Side-chain edits in a minibinder against a DUF5615 protein

The target is a bacterial DUF5615 domain-containing protein.

Target sequence: MKILLDENLPESLVPELRRAGHEATSINRLRLKGTKNGTLYREVAHAYDIFFTKDAGFARSVRLMKLSSSTAVKVLRVALQQDTADIFVPKFMETFIDSDFSRYKTGDDWP

Starting binder: DRRRAEREVRREARELFRALQRIASGGAPRDELLRRLRDVERAVEERLEKYPDPRAQRALRRLQFLVFIAMAKVERRQ

Co-folded model of the target and the binder:
């Protein structure tokens, strides 16, 4: 899958997701490459499979849009407990590997 | 004043979101849906220029993202 991490998720998730066989990056890495916000969000909407975010308000807005299941990107709100990266990253990856993402609708809490 | 600007941004963002919801739920032809979504995109861009405050920028960028998601969905319709 092609995965984008929102800016408040630990950056060390990117190499972990890549090791797990996914094409992954973060908003922070795209901005460091000079990608402008307007271009960034247009590309993500069309080219990415999953956008992981901690922004509950955004995820709610996605649900309220009532977009059909054929949306281009699946927005998932990361509901894992806040913790230091040393604890959070292994938990995220354990949960990710065990997940069936076909069960999730855009705007859902994950897990 | 700053409080007035903050209230105005929230009101405008809410109105634009509601417009986006109506477009997303509508049964209009693909080309008409895209035209309406481009109108909303332009309206969001105008507000991004009008309200430089970081909190306003963040809210408007998230709204911009929603518009692009809706556009992607409509463009994939055959």
């Amino acid at each position: 899958m092609k995965i984008l991490l929102d800016e408040n998720l630990p950056e060390s998730l990117v190499p972990e997701l890549r090791r797990a066989g996914h094409e992954a990056t973060s908003i922070n890495r795209l901005r460091l490459k000079g990608t402008k916000n307007g271009t960034l969000y247009r590309e993500v909407a069309h080219a990415y499979d999953i956008f992981f975010t901690k922004d509950a308000g955004f995820a709610r807005s996605v649900r309220l849009m009532k977009l059909s299941s054929s949306t281009a990107v699946k927005v998932l709100r990361v509901a894992l407990q806040q913790d230091t990266a040393d604890i959070f990253v292994p938990k995220f990856m354990e949960t990710f590997i065990d997940s069936d993402f076909s069960r999730y609708k855009t705007g859902d809490d994950w897990p | 004043d700053r409080r007035r600007a903050e209230r105005e941004v929230r009101r405008e963002a809410r109105e634009l979101f509601r417009a986006l919801q109506r477009i997303a739920s509508g049964g209009a032809p693909r080309d008409e849906l895209l035209r309406r979504l481009r109108d909303v995109e332009r309206a969001v861009e105008e507000r991004l220029e009008k309200y430089p405050d970081p909190r306003a920028q963040r809210a408007l960028r998230r709204l911009q993202f929603l518009v692009f998601i809706a556009m992607a969905k409509v463009e994939r319709r055959q």

All structures and binding effects here are model predictions, not experimental findings.

The first candidate, L20->M/R58->Y, was predicted to be neutral against the starting binder, which remained the reference. M20 lay against the target's M65 as leucine had. Binder R58 had formed salt bridges with target E7 and D55, whereas tyrosine hydrogen-bonded to D55, suggesting that this position could manage without a charge.

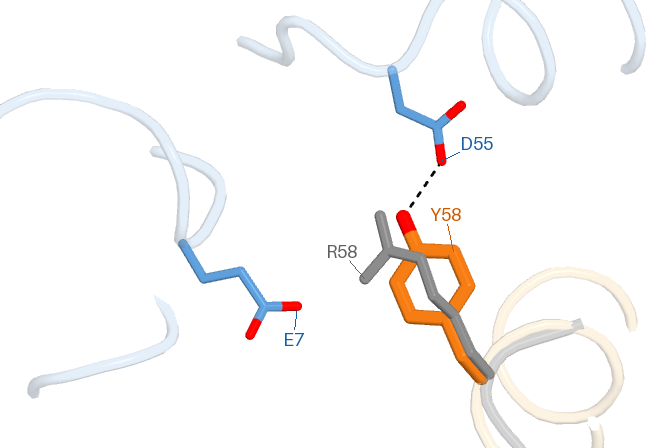
R58->Y beside target E7 and D55, with the old side chain gray, the new one orange and target residues blue. Dashes in these pictures mark polar contacts in a single prediction; the description keeps to bonds found in a majority of the models.

Q21->H/R62->K/K73->L scored far below the reference. Binder Q21 had hydrogen-bonded to the backbone of target L64, a residue that histidine only grazed. At binder position 62, lysine kept the salt bridge to target D55 but lost D6 and the packing on F58. L73 retained target L67 and added A72, so the losses at 21 and 62 looked the likelier causes.

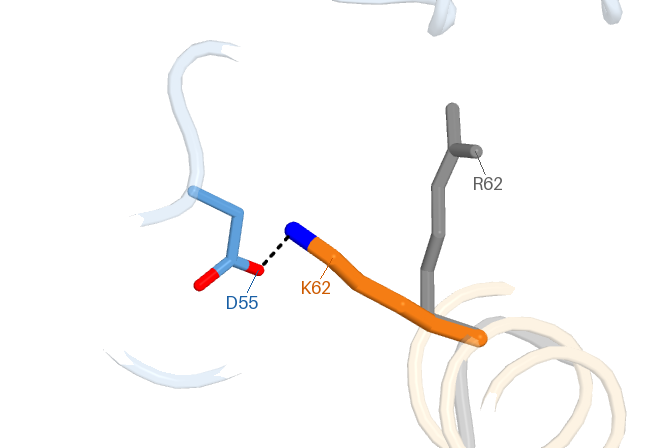
R62->K near target D55, with the old binder laid onto the new pose.

With R58->G/R62->F/F65->I, the modelled interaction got much weaker. No reliable binding pose emerged, so the new contacts could not be read. The edits removed both arginines facing the target's acidic D6, E7 and D55, along with a ring that sat among its Y41, V44, A45, F51 and F58. Any of these losses could have mattered.

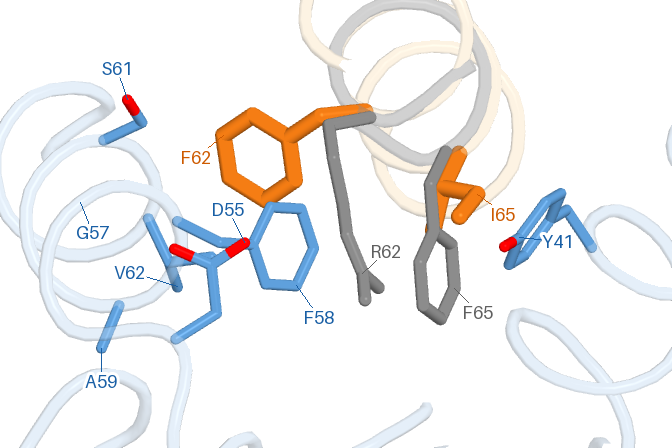
F65->I and R62->F laid onto the earlier design's pose, near target Y41, D55, F58 and V62.

F17->Y/F65->I was predicted to be deleterious. In the binder's third helix, I65 still reached target Y41 and F58 but no longer V44, A45 or F51, as if it were too short for the pocket. In the first helix, Y17 kept target S61 while losing the nonpolar L64 and M65. Both edits thinned the hydrophobic packing.

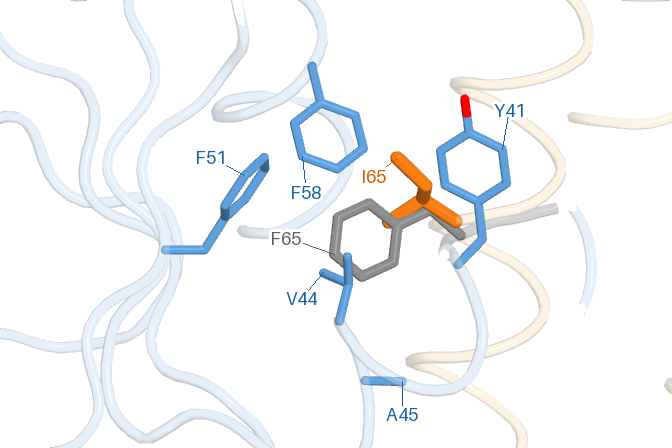
F65->I among target Y41, V44, A45, F51 and F58.

The modelled interaction weakened sharply with L20->Q/R61->L. Binder L61 packed on target N37 and Y41 just as arginine had, and Q20 kept target M65 while adding L67 and a backbone hydrogen bond. Nearby, however, binder F17 and Q21 lost contacts around target L64. An amide in a greasy patch may have been costly, but the contacts did not clearly explain so large a drop.

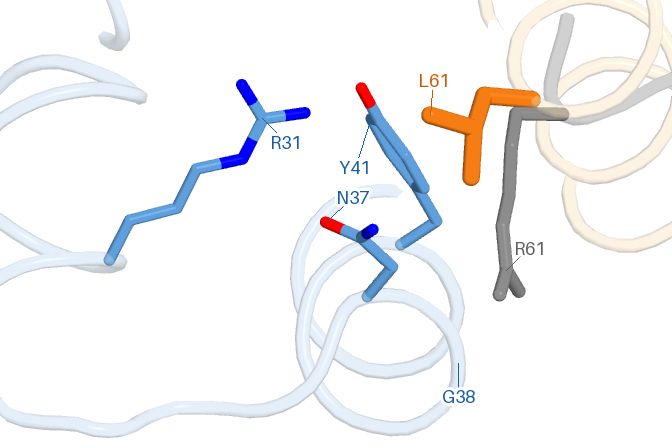
R61->L with target R31, N37, G38 and Y41.

L66->Q/A72->I came out far below the reference. Binder Q66 kept leucine's partners, target F58, S61 and V62, and added M65 and a hydrogen bond to the S61 backbone. I72 spread from target H46 onto A45 and A72, while binder E75 lost its hydrogen bond to H46. Burying a polar group at 66 or crowding position 72 could have outweighed the extra contacts.

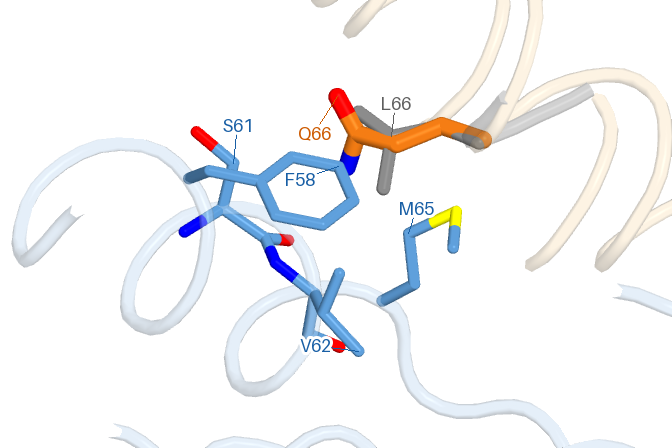
L66->Q against target F58, S61, V62 and M65.

R58->Y/I69->L was predicted to be beneficial and became the reference. Binder Y58 again hydrogen-bonded to target D55. L69 kept target L67 and traded V73 for A45, which binder F65 stopped touching. Since the tyrosine had appeared earlier in a neutral pair, leucine was the likelier source of the gain, perhaps because its branching fitted this nonpolar site better. Neither edit was tested alone.

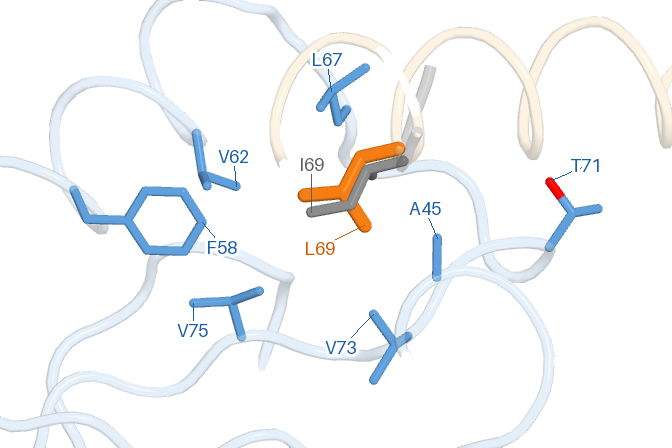
I69->L among target A45, V62, L67 and V73.

R62->Q/R76->A scored below the new reference. Binder Q62 stayed on target F58 but lost the salt bridges to D6 and D55, although binder Y58 and R61 picked up contacts in that acidic patch. R76 had been packing against target T71 and hydrogen-bonding to its backbone, whereas alanine only brushed S69. Either lost arginine could have been responsible.

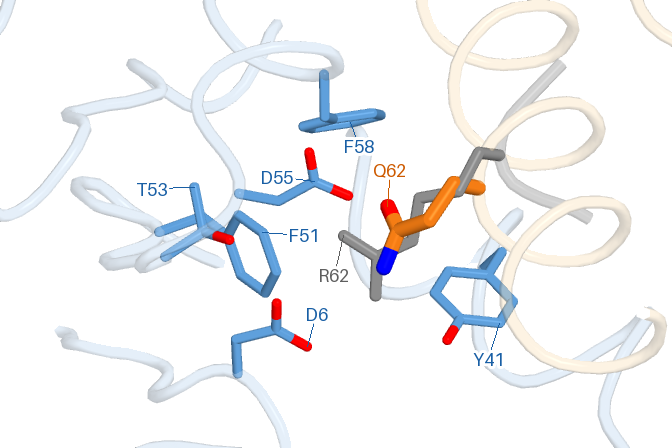
R62->Q near target D6, D55 and F58.

For R62->L/L66->H, the predicted effect was strongly deleterious, and the model found no trustworthy pose. Leucine could not replace binder R62's pairing with target D6 and D55. Histidine brought a polar ring to where binder L66 had nestled against target F58, S61, V62 and M65. Both were plausible mismatches, though neither could be checked structurally.

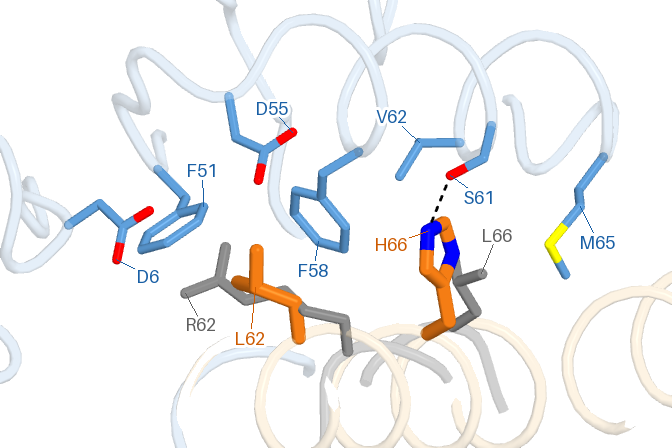
L66->H and R62->L with target D6, D55, F58, V62 and M65.

F65->M/L69->E made the modelled interaction much weaker. Binder M65 preserved the ring's contacts with target Y41, V44, F51 and F58. E69 gave up leucine's packing on target A45 and L67 and made only glancing contacts, mostly with nonpolar residues. A carboxylate stripped of water and lacking a positive partner was the more obvious suspect.

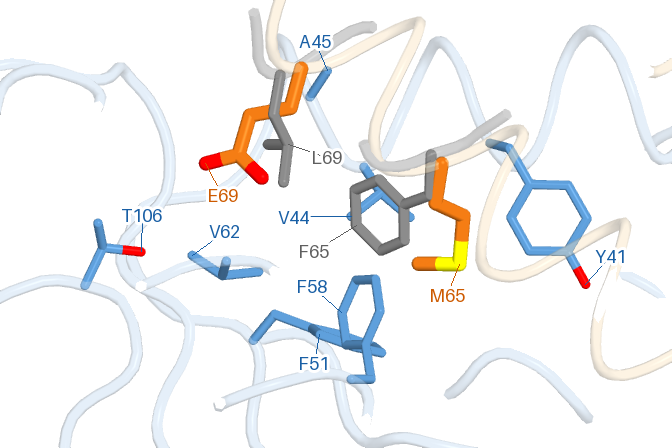
F65->M and L69->E among target Y41, V44, A45, F51, F58 and V62.

Q64->S/K73->Q scored above the reference and replaced it. Binder Q64 had only skimmed target N37 and G38, while the smaller serine settled against Y41. Binder Q73 kept target L67, moved its backbone hydrogen bond from K66 to S68, and added packing on S68 and T71. A closer fit to this target loop may have helped, even though binder E41 lost its salt bridge to target R42.

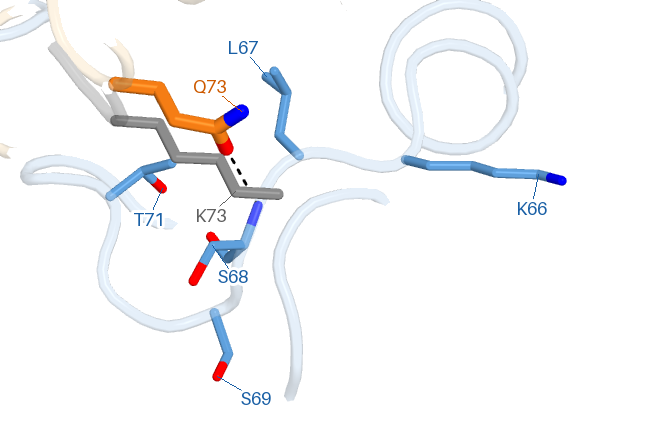
K73->Q beside target K66, L67, S68 and T71.

The modelled interaction got weaker with F68->D/Q73->R. Binder D68 still touched target Y41 and R42 but lost G38 and formed no salt bridge with the arginine. Glycine leaves a flat patch on a helix, which a ring probably covered better. Binder R73 returned to lysine's old hydrogen bond with the target K66 backbone, giving up S68 and T71.

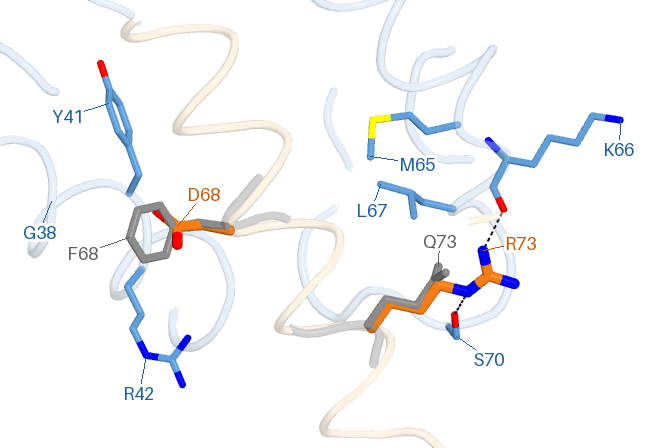
F68->D and Q73->R with target G38, Y41, R42, K66 and L67.

F17->L/R61->T/F68->N was predicted to be highly deleterious. Binder L17 lost target L64 and M65 and scarcely reached S61, and N68, like aspartate, left target G38 uncovered. T61 gained a hydrogen bond to target N37 but lost its packing there and on R31. All three side chains were smaller, so reduced surface coverage was a reasonable explanation.

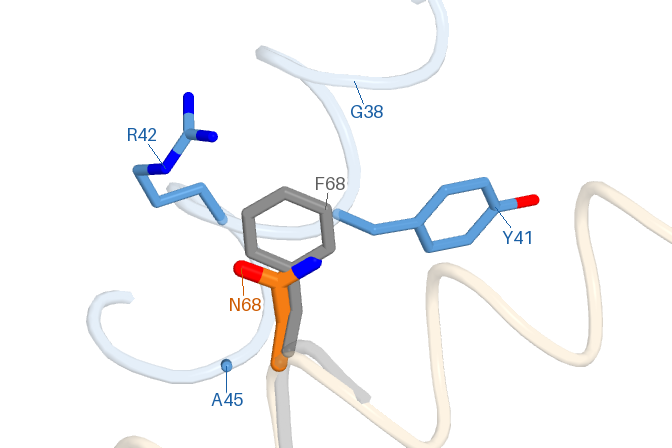
F68->N near target G38, Y41, R42 and A45.

Q21->L/A24->L/S64->M strengthened the modelled interaction, and this candidate became the reference. Binder L21 exchanged a hydrogen bond to the target L64 backbone for packing on M65, and L24 reached that same methionine, which alanine had hardly touched. Binder M64 stayed on target Y41. Enclosing the methionine in leucines probably buried more nonpolar surface, though the edit at 64 may also have contributed.

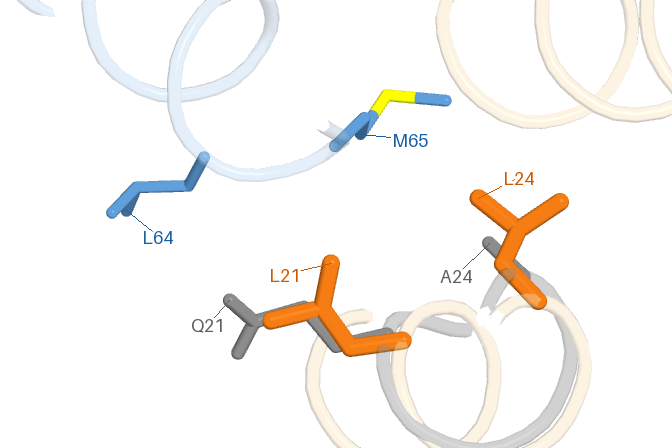
Q21->L and A24->L beside target L64 and M65.

P52->R/R62->Q scored about level with the reference and was not kept. Binder position 52, in a loop, had no stable target contact before or after. Q62 kept target F58 but lost arginine's salt bridges, by then to D6 and E7, while binder Y58 gained a hydrogen bond to D6. Those bridges thus seemed dispensable here, hinting that R76->A had driven the earlier drop, albeit in a different background.

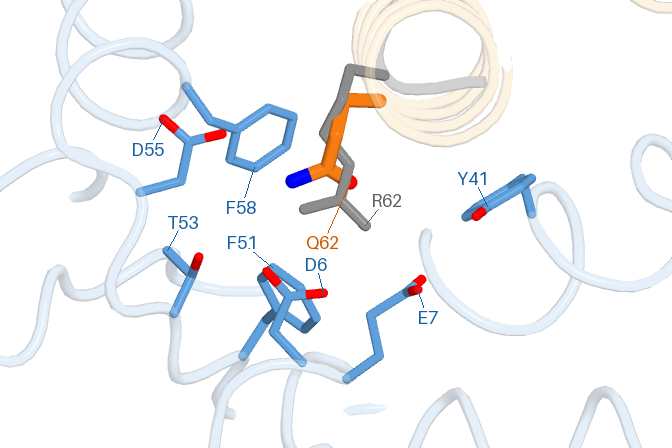
R62->Q with target D6, E7, D55 and F58.

L24->V/F65->N/F68->L fell below the reference in predicted binding. Binder V24 made only faint contact with target M65. N65 kept target F58 but lost Y41, V44 and F51, and L68 missed target G38 despite being hydrophobic. Each edit withdrew some packing, so the penalty could not be assigned to one.

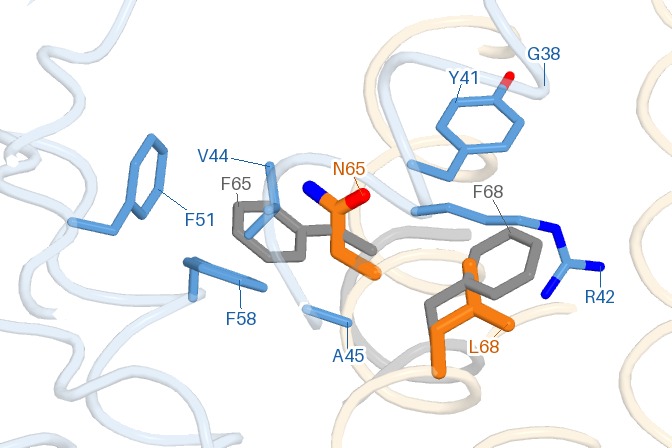
F65->N and F68->L among target G38, Y41, R42, V44, F51 and F58.

The predicted effect of Y51->F/M71->I was neutral, leaving the reference unchanged. Binder position 51 made no lasting target contact with either ring, and I71 merely grazed target R42, which switched its salt bridge from binder E41 to E75. Both edited positions appeared peripheral.

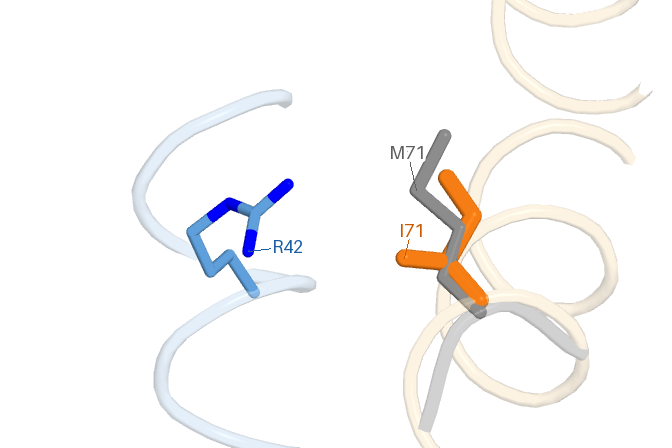
M71->I near target R42.

The best design overall carried Q21->L/A24->L/R58->Y/Q64->M/I69->L/K73->Q. It scored far above the starting binder, with a confidently predicted interface.

Final binder: DRRRAEREVRREARELFRALLRILSGGAPRDELLRRLRDVERAVEERLEKYPDPRAQYALRRLMFLVFLAMAQVERRQ

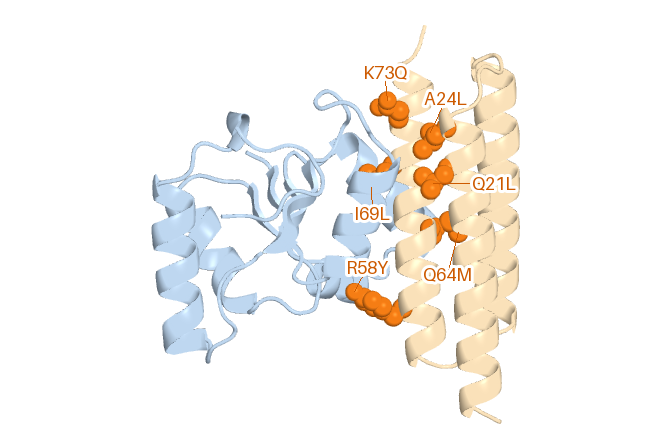
The final complex, with the target pale blue, the binder pale orange and side chains that differ from the start as orange spheres.

The predictions favored a hydrophobic core supplied by the binder's third helix. That meant F65 in the pocket formed by target Y41, V44, F51 and F58, L66 against target F58, V62 and M65, F68 over target G38, and L69 by target A45. On the first helix they favored F17 against target S61, L64 and M65, with leucines at 20, 21 and 24 surrounding that methionine. Methionine also seemed acceptable at binder position 20, and in the best design it packed on target Y41 from position 64.

Around this core, the predictions favored side chains able to both pack and hydrogen-bond: binder Y58 at target D55, R61 along target N37 and Y41, and Q73 and R76 on the target loop from L67 to T71. Binder R62 paired with the acidic patch and lay on target F58, though glutamine was tolerated there in one background. Binder positions 51, 52 and 71 seemed to matter little.

Candidates scored lower when they replaced the phenylalanines at binder positions 17, 65 or 68, or put polar or charged groups at 20, 66 or 69, even where new hydrogen bonds formed. Because the edits always came in combination, these preferences are inferences, but the predictions mostly favored well-fitted nonpolar packing over added polar contacts.